The target was the beta-ketoacyl synthase N-terminal domain-containing protein from Streptomycetaceae.

Target sequence: MTPHLPTPDAPPDRATVAEPYLLAHGRWTADGDGPPPAVAGFTGSPFNPSIALAAERCLRQHLRGPLADDGPVVAVVLVSVTGDLDTDRVVAEALDTGRRVPPLLFFQSNPNAVLGHIAARWKLRGPVISLGAGHGAPSATAAALLDDGEAELVLLLTAEPGVSTASLYTHAHPENGTAFS

Starting nanobody, numbered sequentially along the chain: QVQLVESGGGLVQAGDSLRLACAASGITVRSLNVGWFRQAPGKEREYIARIFGYTSSTYYADSVKGRYTISRDNAKNTAYLQMNSLKPEDTANYYCAADKYYWSLRSPGDYDYWGQGTQVTVSS

The two are predicted to dock like this:
Amino acid sequence: MTPHLPTPDAPPDRATVAEPYLLAHGRWTADGDGPPPAVAGFTGSPFNPSIALAAERCLRQHLRGPLADDGPVVAVVLVSVTGDLDTDRVVAEALDTGRRVPPLLFFQSNPNAVLGHIAARWKLRGPVISLGAGHGAPSATAAALLDDGEAELVLLLTAEPGVSTASLYTHAHPENGTAFS
Amino acid sequence: QVQLVESGGGLVQAGDSLRLACAASGITVRSLNVGWFRQAPGKEREYIARIFGYTSSTYYADSVKGRYTISRDNAKNTAYLQMNSLKPEDTANYYCAADKYYWSLRSPGDYDYWGQGTQVTVSS
Repeated sequence: MTPHLPTPDAPPDRATVAEPYLLAHGRWTADGDGPPPAVAGFTGSPFNPSIALAAERCLRQHLRGPLADDGPVVAVVLVSVTGDLDTDRVVAEALDTGRRVPPLLFFQSNPNAVLGHIAARWKLRGPVISLGAGHGAPSATAAALLDDGEAELVLLLTAEPGVSTASLYTHAHPENGTAFS
Repeated sequence: QVQLVESGGGLVQAGDSLRLACAASGITVRSLNVGWFRQAPGKEREYIARIFGYTSSTYYADSVKGRYTISRDNAKNTAYLQMNSLKPEDTANYYCAADKYYWSLRSPGDYDYWGQGTQVTVSS
């Protein structure tokens, strides 16, 4: 017989972060697509152009062209497992503790440059962040940015050898329905 | 087939309120960017308000800001324009318009779907 045990403590008092709602997904694969279209300023590797193509395929599902000044605020987040773990750990720790991440991380790595290209092409006004391997679920990063009001939409990009993906997230809400249309 | 149908127009006195409705069918209003335009006789259509799909971010023209509120009810698949403190200058045909994509959405040509319009007349 189990003795009378106290109820486990309630979850932490901080606000519950709702799971984000996935609006669209785009993808590039070396095997399926071949070389991505060239992007000016990015040569010698498909890495940055493939990220740009995945972003393009994703964003076209919900954006007809560059956003107007009163368009939704869109953050851009890149997660790369093969990236700089030390730099990205510092950035991820700031996000996990609720610290503000500077909107443009110009001193990160070459992936920040392609993120700026994507943001400029589509007029995306939110934070631009690059993260490395070892961080929790990428969708949790998107949820945190949405919940703290830094963005209305999050474009989450992943880059791995031979595969780049883009996912567009918004706030989870009962009336937003299920994932992927 | 996507359809938008406005309702709620009518004749009112200055200072009164009206709520216009824009009922959607053939597409969910949750995903739509909905705009409201108005057109007085002999004038061009005026962009007055917009609500984005999903995010619910709103815009209001200066002529109506503070007096009009745009909203939607996803359960009824309907967008609304609440108009308070109406003035004779608000007399116009009111149109709801919608588009599936985020972009400019500042002019009539930016919207794929249109309602038939509903007349609002505000007497002095």

All structures and binding outcomes below come from computational prediction, not measurement.

## Arg30 and Asp99

Arg30→Gly in CDR1 and Asp99→Thr in CDR3 together greatly reduced predicted binding. Arg30 had rested against the target's Glu175, and Asp99 had formed a salt bridge with its Arg64. Without them the nanobody could not be placed reliably, and the starting sequence remained the working design.

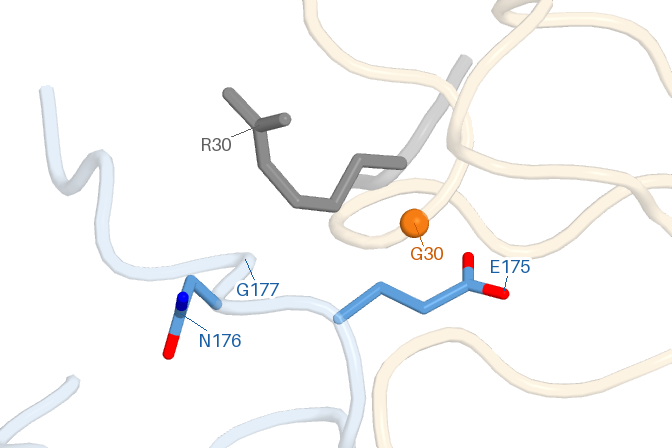
Arg30→Gly near target Glu175, with the old side chain gray, the new orange and target residues blue, as in all close-ups. Each close-up shows one of several predicted models, with close polar atoms joined by dashes; the text follows the consensus of the predictions, so the two can differ.

## Ser31 and Phe52

A variant with Ser31→Thr in CDR1 and Phe52→Tyr in CDR2 scored below the working design. Neither residue at position 31 touched the target consistently, and Tyr52 met target Gly71 and Pro72 just as phenylalanine had. The contacts did not explain the loss.

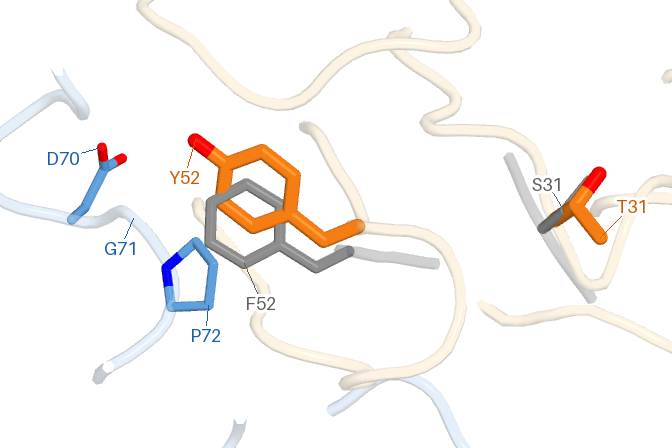
Phe52→Tyr and Ser31→Thr, with target Asp70, Gly71 and Pro72.

## Tyr54 and Arg106

Tyr54→Leu in CDR2 with Arg106→Tyr in CDR3 was predicted to impair binding severely. Tyr54 had covered the target's strand residues Tyr21 and Leu23, while Arg106 had paired with its Asp70, a salt bridge that tyrosine cannot form. No dependable model emerged, and either mutation could have been responsible.

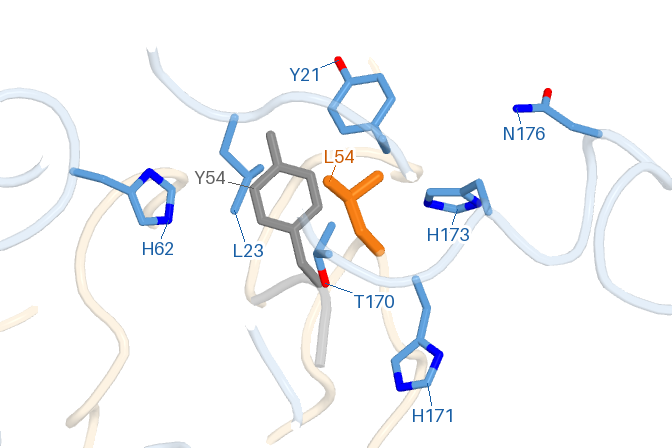
Tyr54→Leu beside target Tyr21, Leu23 and Thr170.

## Arg30 and Tyr54

Combining Arg30→Gly with Tyr54→Gly sharply reduced predicted binding. The side chains that had touched target Glu175, Tyr21 and Leu23 were removed with nothing to replace them, which may explain why the binding mode became uncertain.

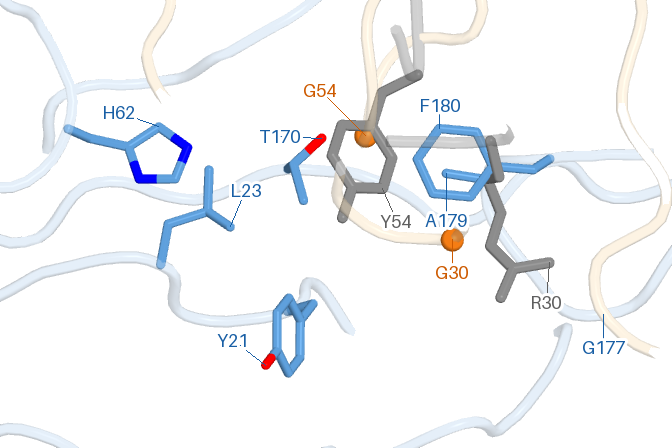
Tyr54→Gly and Arg30→Gly, with target Tyr21, Leu23 and Thr170.

## Phe52 and Thr55

The CDR2 mutations Phe52→Trp and Thr55→Asn scored far below the working design. The original residues had lain against target Gly71 and Pro72, and against Glu152, respectively. Tryptophan may have been too bulky, or asparagine a poor substitute for threonine, but no trustworthy complex was obtained to distinguish these possibilities.

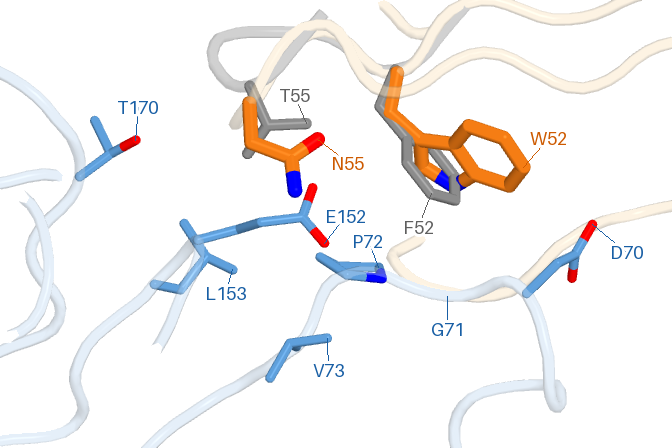
Phe52→Trp and Thr55→Asn, laid onto the working design's pose near target Gly71, Pro72 and Glu152.

## Arg50

On its own, Arg50→His in CDR2 caused a large fall in predicted binding. Arginine had engaged target Asp70 through a salt bridge and a hydrogen bond to its backbone. Histidine, shorter and mostly neutral, probably could not replace these, and the nanobody's placement became unclear.

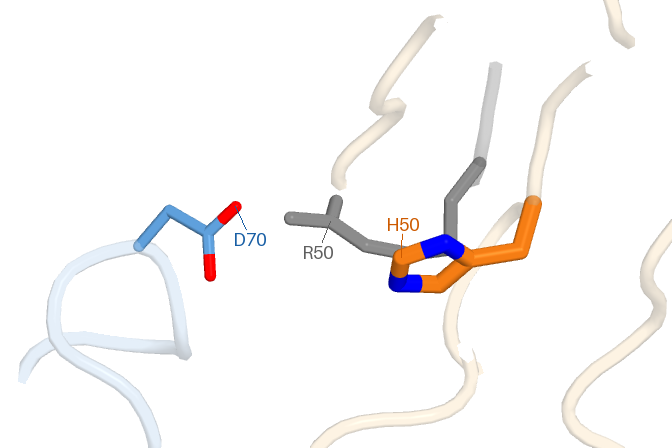
Arg50→His opposite target Asp70.

## Arg30, Ser31, Phe52 and Tyr54

Arg30→Phe, Ser31→Thr, Phe52→Tyr and Tyr54→Gly together improved predicted binding, and this variant became the working design. The nanobody shifted on the target. Phe30 now lay against target Tyr21, Thr170, His173 and Pro174, a surface whose rings suit an aromatic partner. Thr31 took over Tyr54's contacts with Tyr21 and Leu23, the backbone of Gly54 hydrogen-bonded to target Thr170, and Tyr52 stayed against Gly71 and Pro72.

In CDR3, Lys100 gained a backbone hydrogen bond to target His62, and Tyr102 reached Leu23. Hydrogen bonds from Arg50 and Tyr102 to the backbones of target Asp70 and Arg64, respectively, were lost. Three of these mutations had appeared in lower-scoring variants, suggesting that their value depended on the combination, perhaps because Gly54 made room for CDR1.

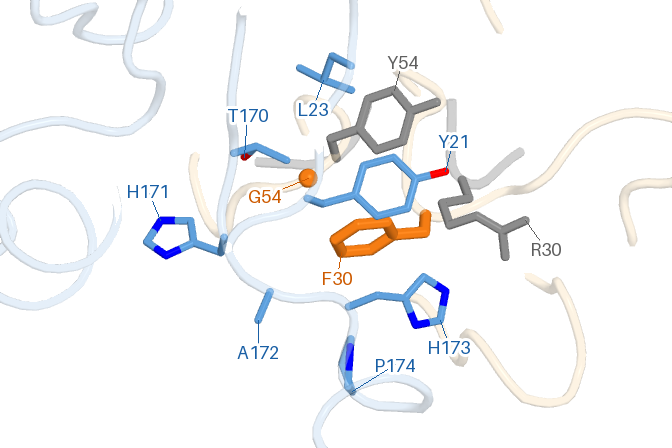
Arg30→Phe and Tyr54→Gly, with target Tyr21, Leu23, Thr170, His173 and Pro174.

## Thr31 and Gly54

With Thr31→Ile and Gly54→Asp, predicted binding was greatly reduced. Thr31's contacts with target Tyr21 and Leu23, and Gly54's bond to Thr170, gave way to an ill-defined complex. Both replacements were larger and may have crowded these strands, with aspartate also bringing a charge.

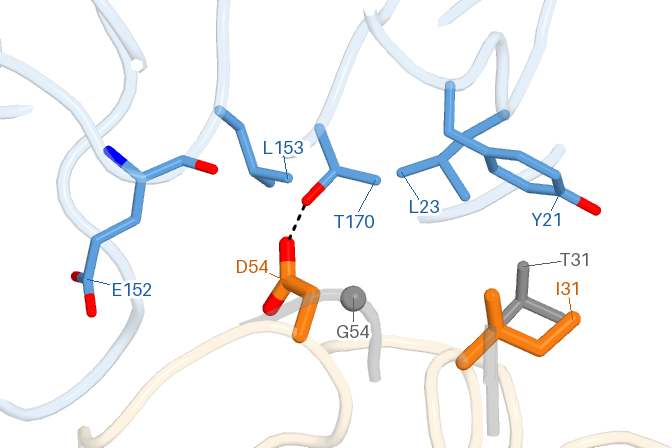
Gly54→Asp and Thr31→Ile near target Tyr21, Leu23 and Thr170.

## Ser57 and Tyr101

Ser57→Leu in CDR2 with Tyr101→Arg in CDR3 scored far below the working design. Ser57 had only grazed target Glu152, whereas leucine met Gly71 and Pro72. Arg101 kept tyrosine's contacts with target His62, Leu63 and Arg64 but lost Gln61, and placed a positive charge near Arg64. Repulsion plausibly contributed, even though Tyr102 regained its backbone bond to Arg64.

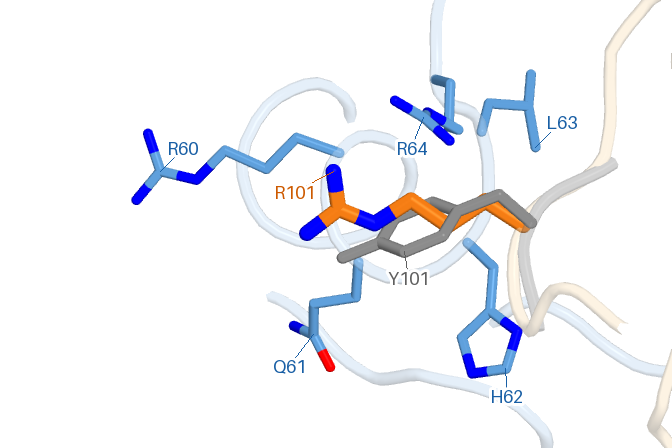
Tyr101→Arg beside target Gln61, His62, Leu63 and Arg64.

## Tyr102

Tyr102→Leu was predicted to impair binding. The tyrosine had spanned target Leu23, His62, Leu63, Pro72 and Leu153. Leucine made backbone hydrogen bonds with His62 and Arg64 and touched Leu63, Leu67 and Pro72, but no longer reached Leu23 or Leu153. Lys100 also lost its bond to His62. New contacts from the binder's Thr55 and Ser57 did not compensate, suggesting that this largely hydrophobic site favored the ring's reach.

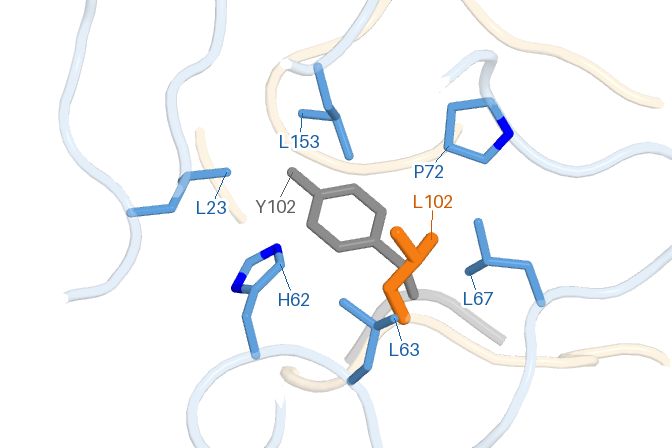
Tyr102→Leu among target Leu23, His62, Leu63, Leu67, Pro72 and Leu153.

## Trp103 and Gly109

The CDR3 mutations Trp103→Gly and Gly109→Ser scored above the working design and were carried forward. Tryptophan had leaned on target Arg64, whereas glycine only brushed Leu67, Gly71 and Pro72. Position 109 made no lasting contact either way. Tyr52 and Ser57 settled against target Glu152, while the Arg50–Asp70, Tyr52–Gly71 and Gly54–Thr170 interactions between binder and target disappeared. The loops may have fitted better, but the contacts offered no clear explanation.

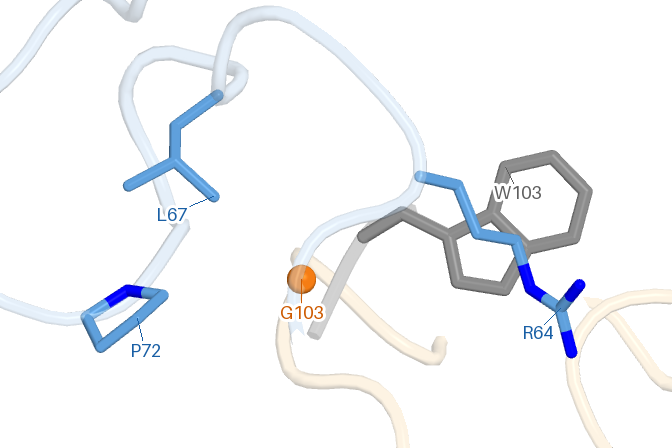
Trp103→Gly near target Arg64, Leu67 and Pro72.

## Phe30 and Arg106

Predicted binding was much reduced by Phe30→Asp with Arg106→His, and the complex could not be modelled reliably. Phe30 had sat against target Tyr21, Ala172 and His173, and Arg106 had bridged to Asp70. Exchanging a ring for a small acid and weakening a charge pair could each have been costly.

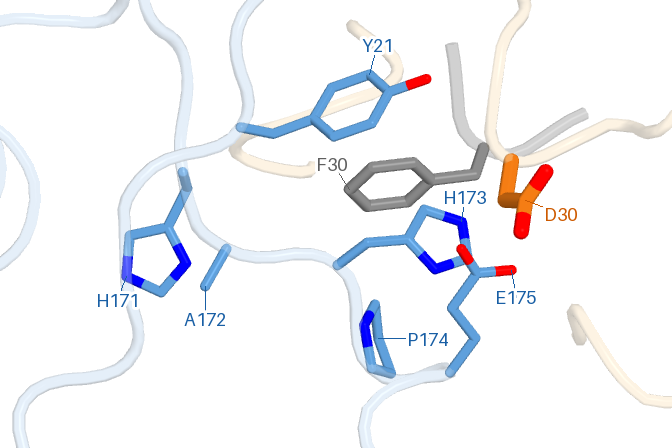
Phe30→Asp beside target Tyr21, Ala172 and His173.

## Gly54 and Ser104

Gly54→Lys with Ser104→Pro in CDR3 was predicted to impair binding heavily. Gly54 had made only light contact with target Thr170 and His171, as had Ser104 with Asp70 and Gly71. The variant's placement was unresolved. Lysine may have lacked room, or proline may have distorted the loop.

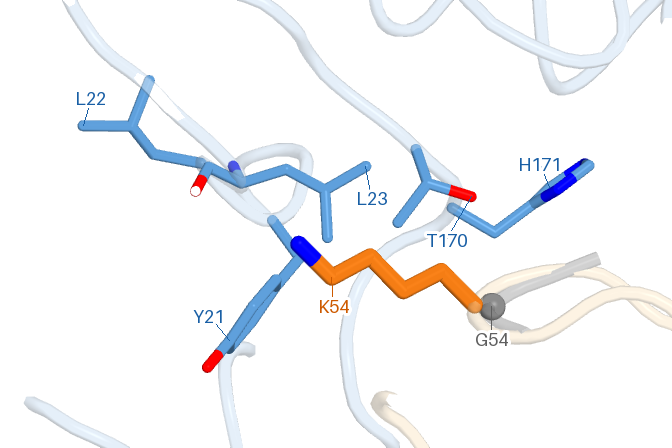
Gly54→Lys, laid onto the working design's pose near target Tyr21, Thr170 and His171.

## Asp99

Asp99→Thr alone improved predicted binding and entered the working design. The salt bridge to target Arg64 dwindled to a marginal contact, but Lys100 closed against target His62, and Thr55 against Glu152. The binder's Asp112 still paired with Arg64, so a second acid may have been unnecessary. The earlier loss with this mutation might therefore have reflected the accompanying Arg30→Gly or the different background.

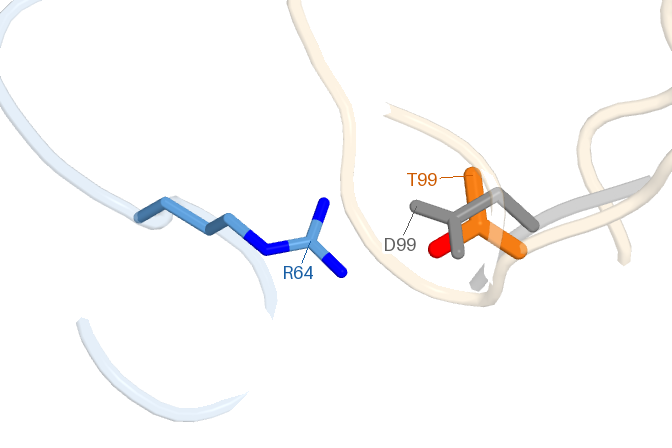
Asp99→Thr beside target Arg64.

## Asp110

The CDR3 variant Asp110→Tyr scored below the working design. Tyrosine preserved the backbone hydrogen bond to target Arg64 and added contact with that residue, but Ser104 lost its hydrogen bond to target Asp70. That loss, or removal of a negative charge near Arg64, may have outweighed the added surface.

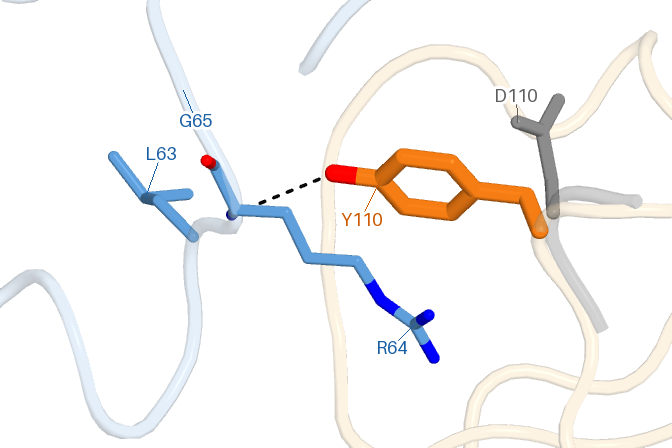
Asp110→Tyr near target Leu63, Arg64 and Gly65.

## Ser57 and Ser104

Ser57→Val and Ser104→Leu reduced predicted binding substantially. The serines had hydrogen-bonded to target Glu152 and Asp70, respectively, whereas valine merely touched Glu152 and leucine met Ala68. Tyr52 also left Glu152. Although the Arg50–Asp70, Tyr52–Gly71 and Gly54–Thr170 interactions returned, depriving two target carboxylates of their hydroxyl partners probably cost more.

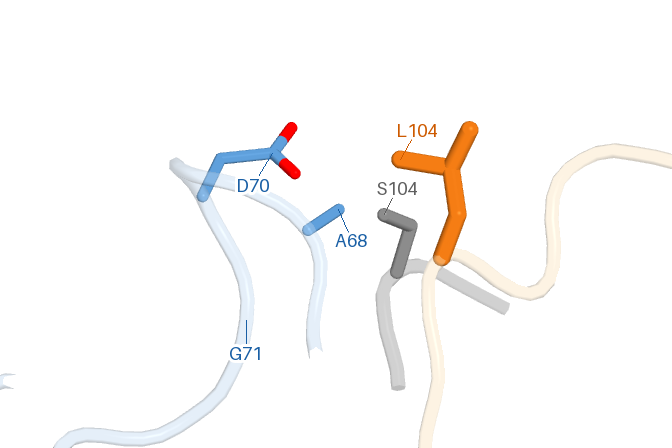
Ser104→Leu near target Ala68, Asp70 and Gly71.

## Tyr102 again

Tyr102→Asn scored far below the working design and yielded no credible complex. Tyrosine had contacted target Leu23, Pro72 and Leu153 while bonding backbone to backbone with His62. A small polar amide presumably covered this hydrophobic site poorly, consistent with the milder loss for leucine.

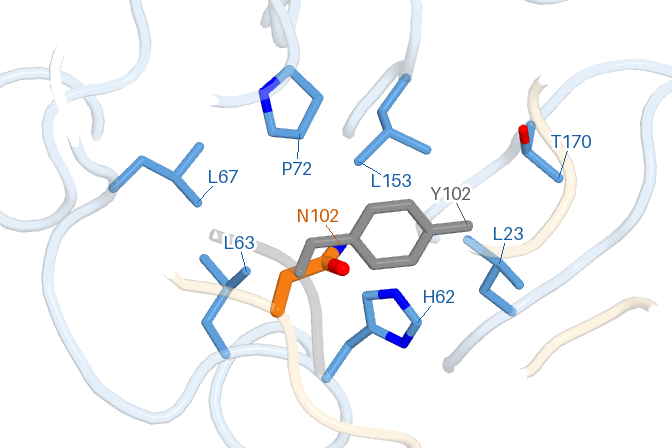
Tyr102→Asn among target Leu23, His62, Pro72 and Leu153.

## What the predictions favored

The best design carried Arg30→Phe, Ser31→Thr, Phe52→Tyr, Tyr54→Gly, Asp99→Thr, Trp103→Gly and Gly109→Ser. It scored far above the starting nanobody, and its interface was modelled with confidence.

Final sequence: QVQLVESGGGLVQAGDSLRLACAASGITVFTLNVGWFRQAPGKEREYIARIYGGTSSTYYADSVKGRYTISRDNAKNTAYLQMNSLKPEDTANYYCAATKYYGSLRSPSDYDYWGQGTQVTVSS

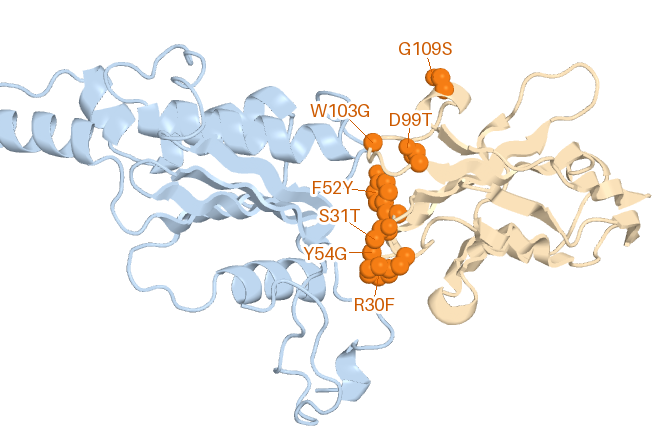
The final complex, with the target pale blue, the binder pale orange and side chains that differ from the start as orange spheres.

The predictions favored aromatic rings on the target's nonpolar surfaces. The clearest case was Tyr102, against target Leu23, Pro72 and Leu153. The best design also set Tyr101 along target Gln61 to Arg64, Tyr52 on Pro72, and Phe30 on Tyr21 and Ala172 to Pro174. Thr31 covered target Tyr21 and Leu23, with glycine at binder position 54 apparently leaving room.

Around these, the target's charges were met by polar partners: Ser57 for Glu152, Ser104 and Arg106 for Asp70, and Asp112 and the backbone of Asp110 for Arg64. Backbone bonds from Lys100 and Tyr102 held target His62. Not every salt bridge was needed, since Asp99 was better replaced and Arg50, sensitive to mutation in the starting design, later lost its pairing.

The predictions argued against smaller side chains at binder position 102 and tyrosine at 110. On the weaker evidence of paired mutations, they also disfavored positive charge at 101, charged side chains at 54, glycine or aspartate at 30, loss of Arg106, and hydrophobic replacements for Ser57 and Ser104.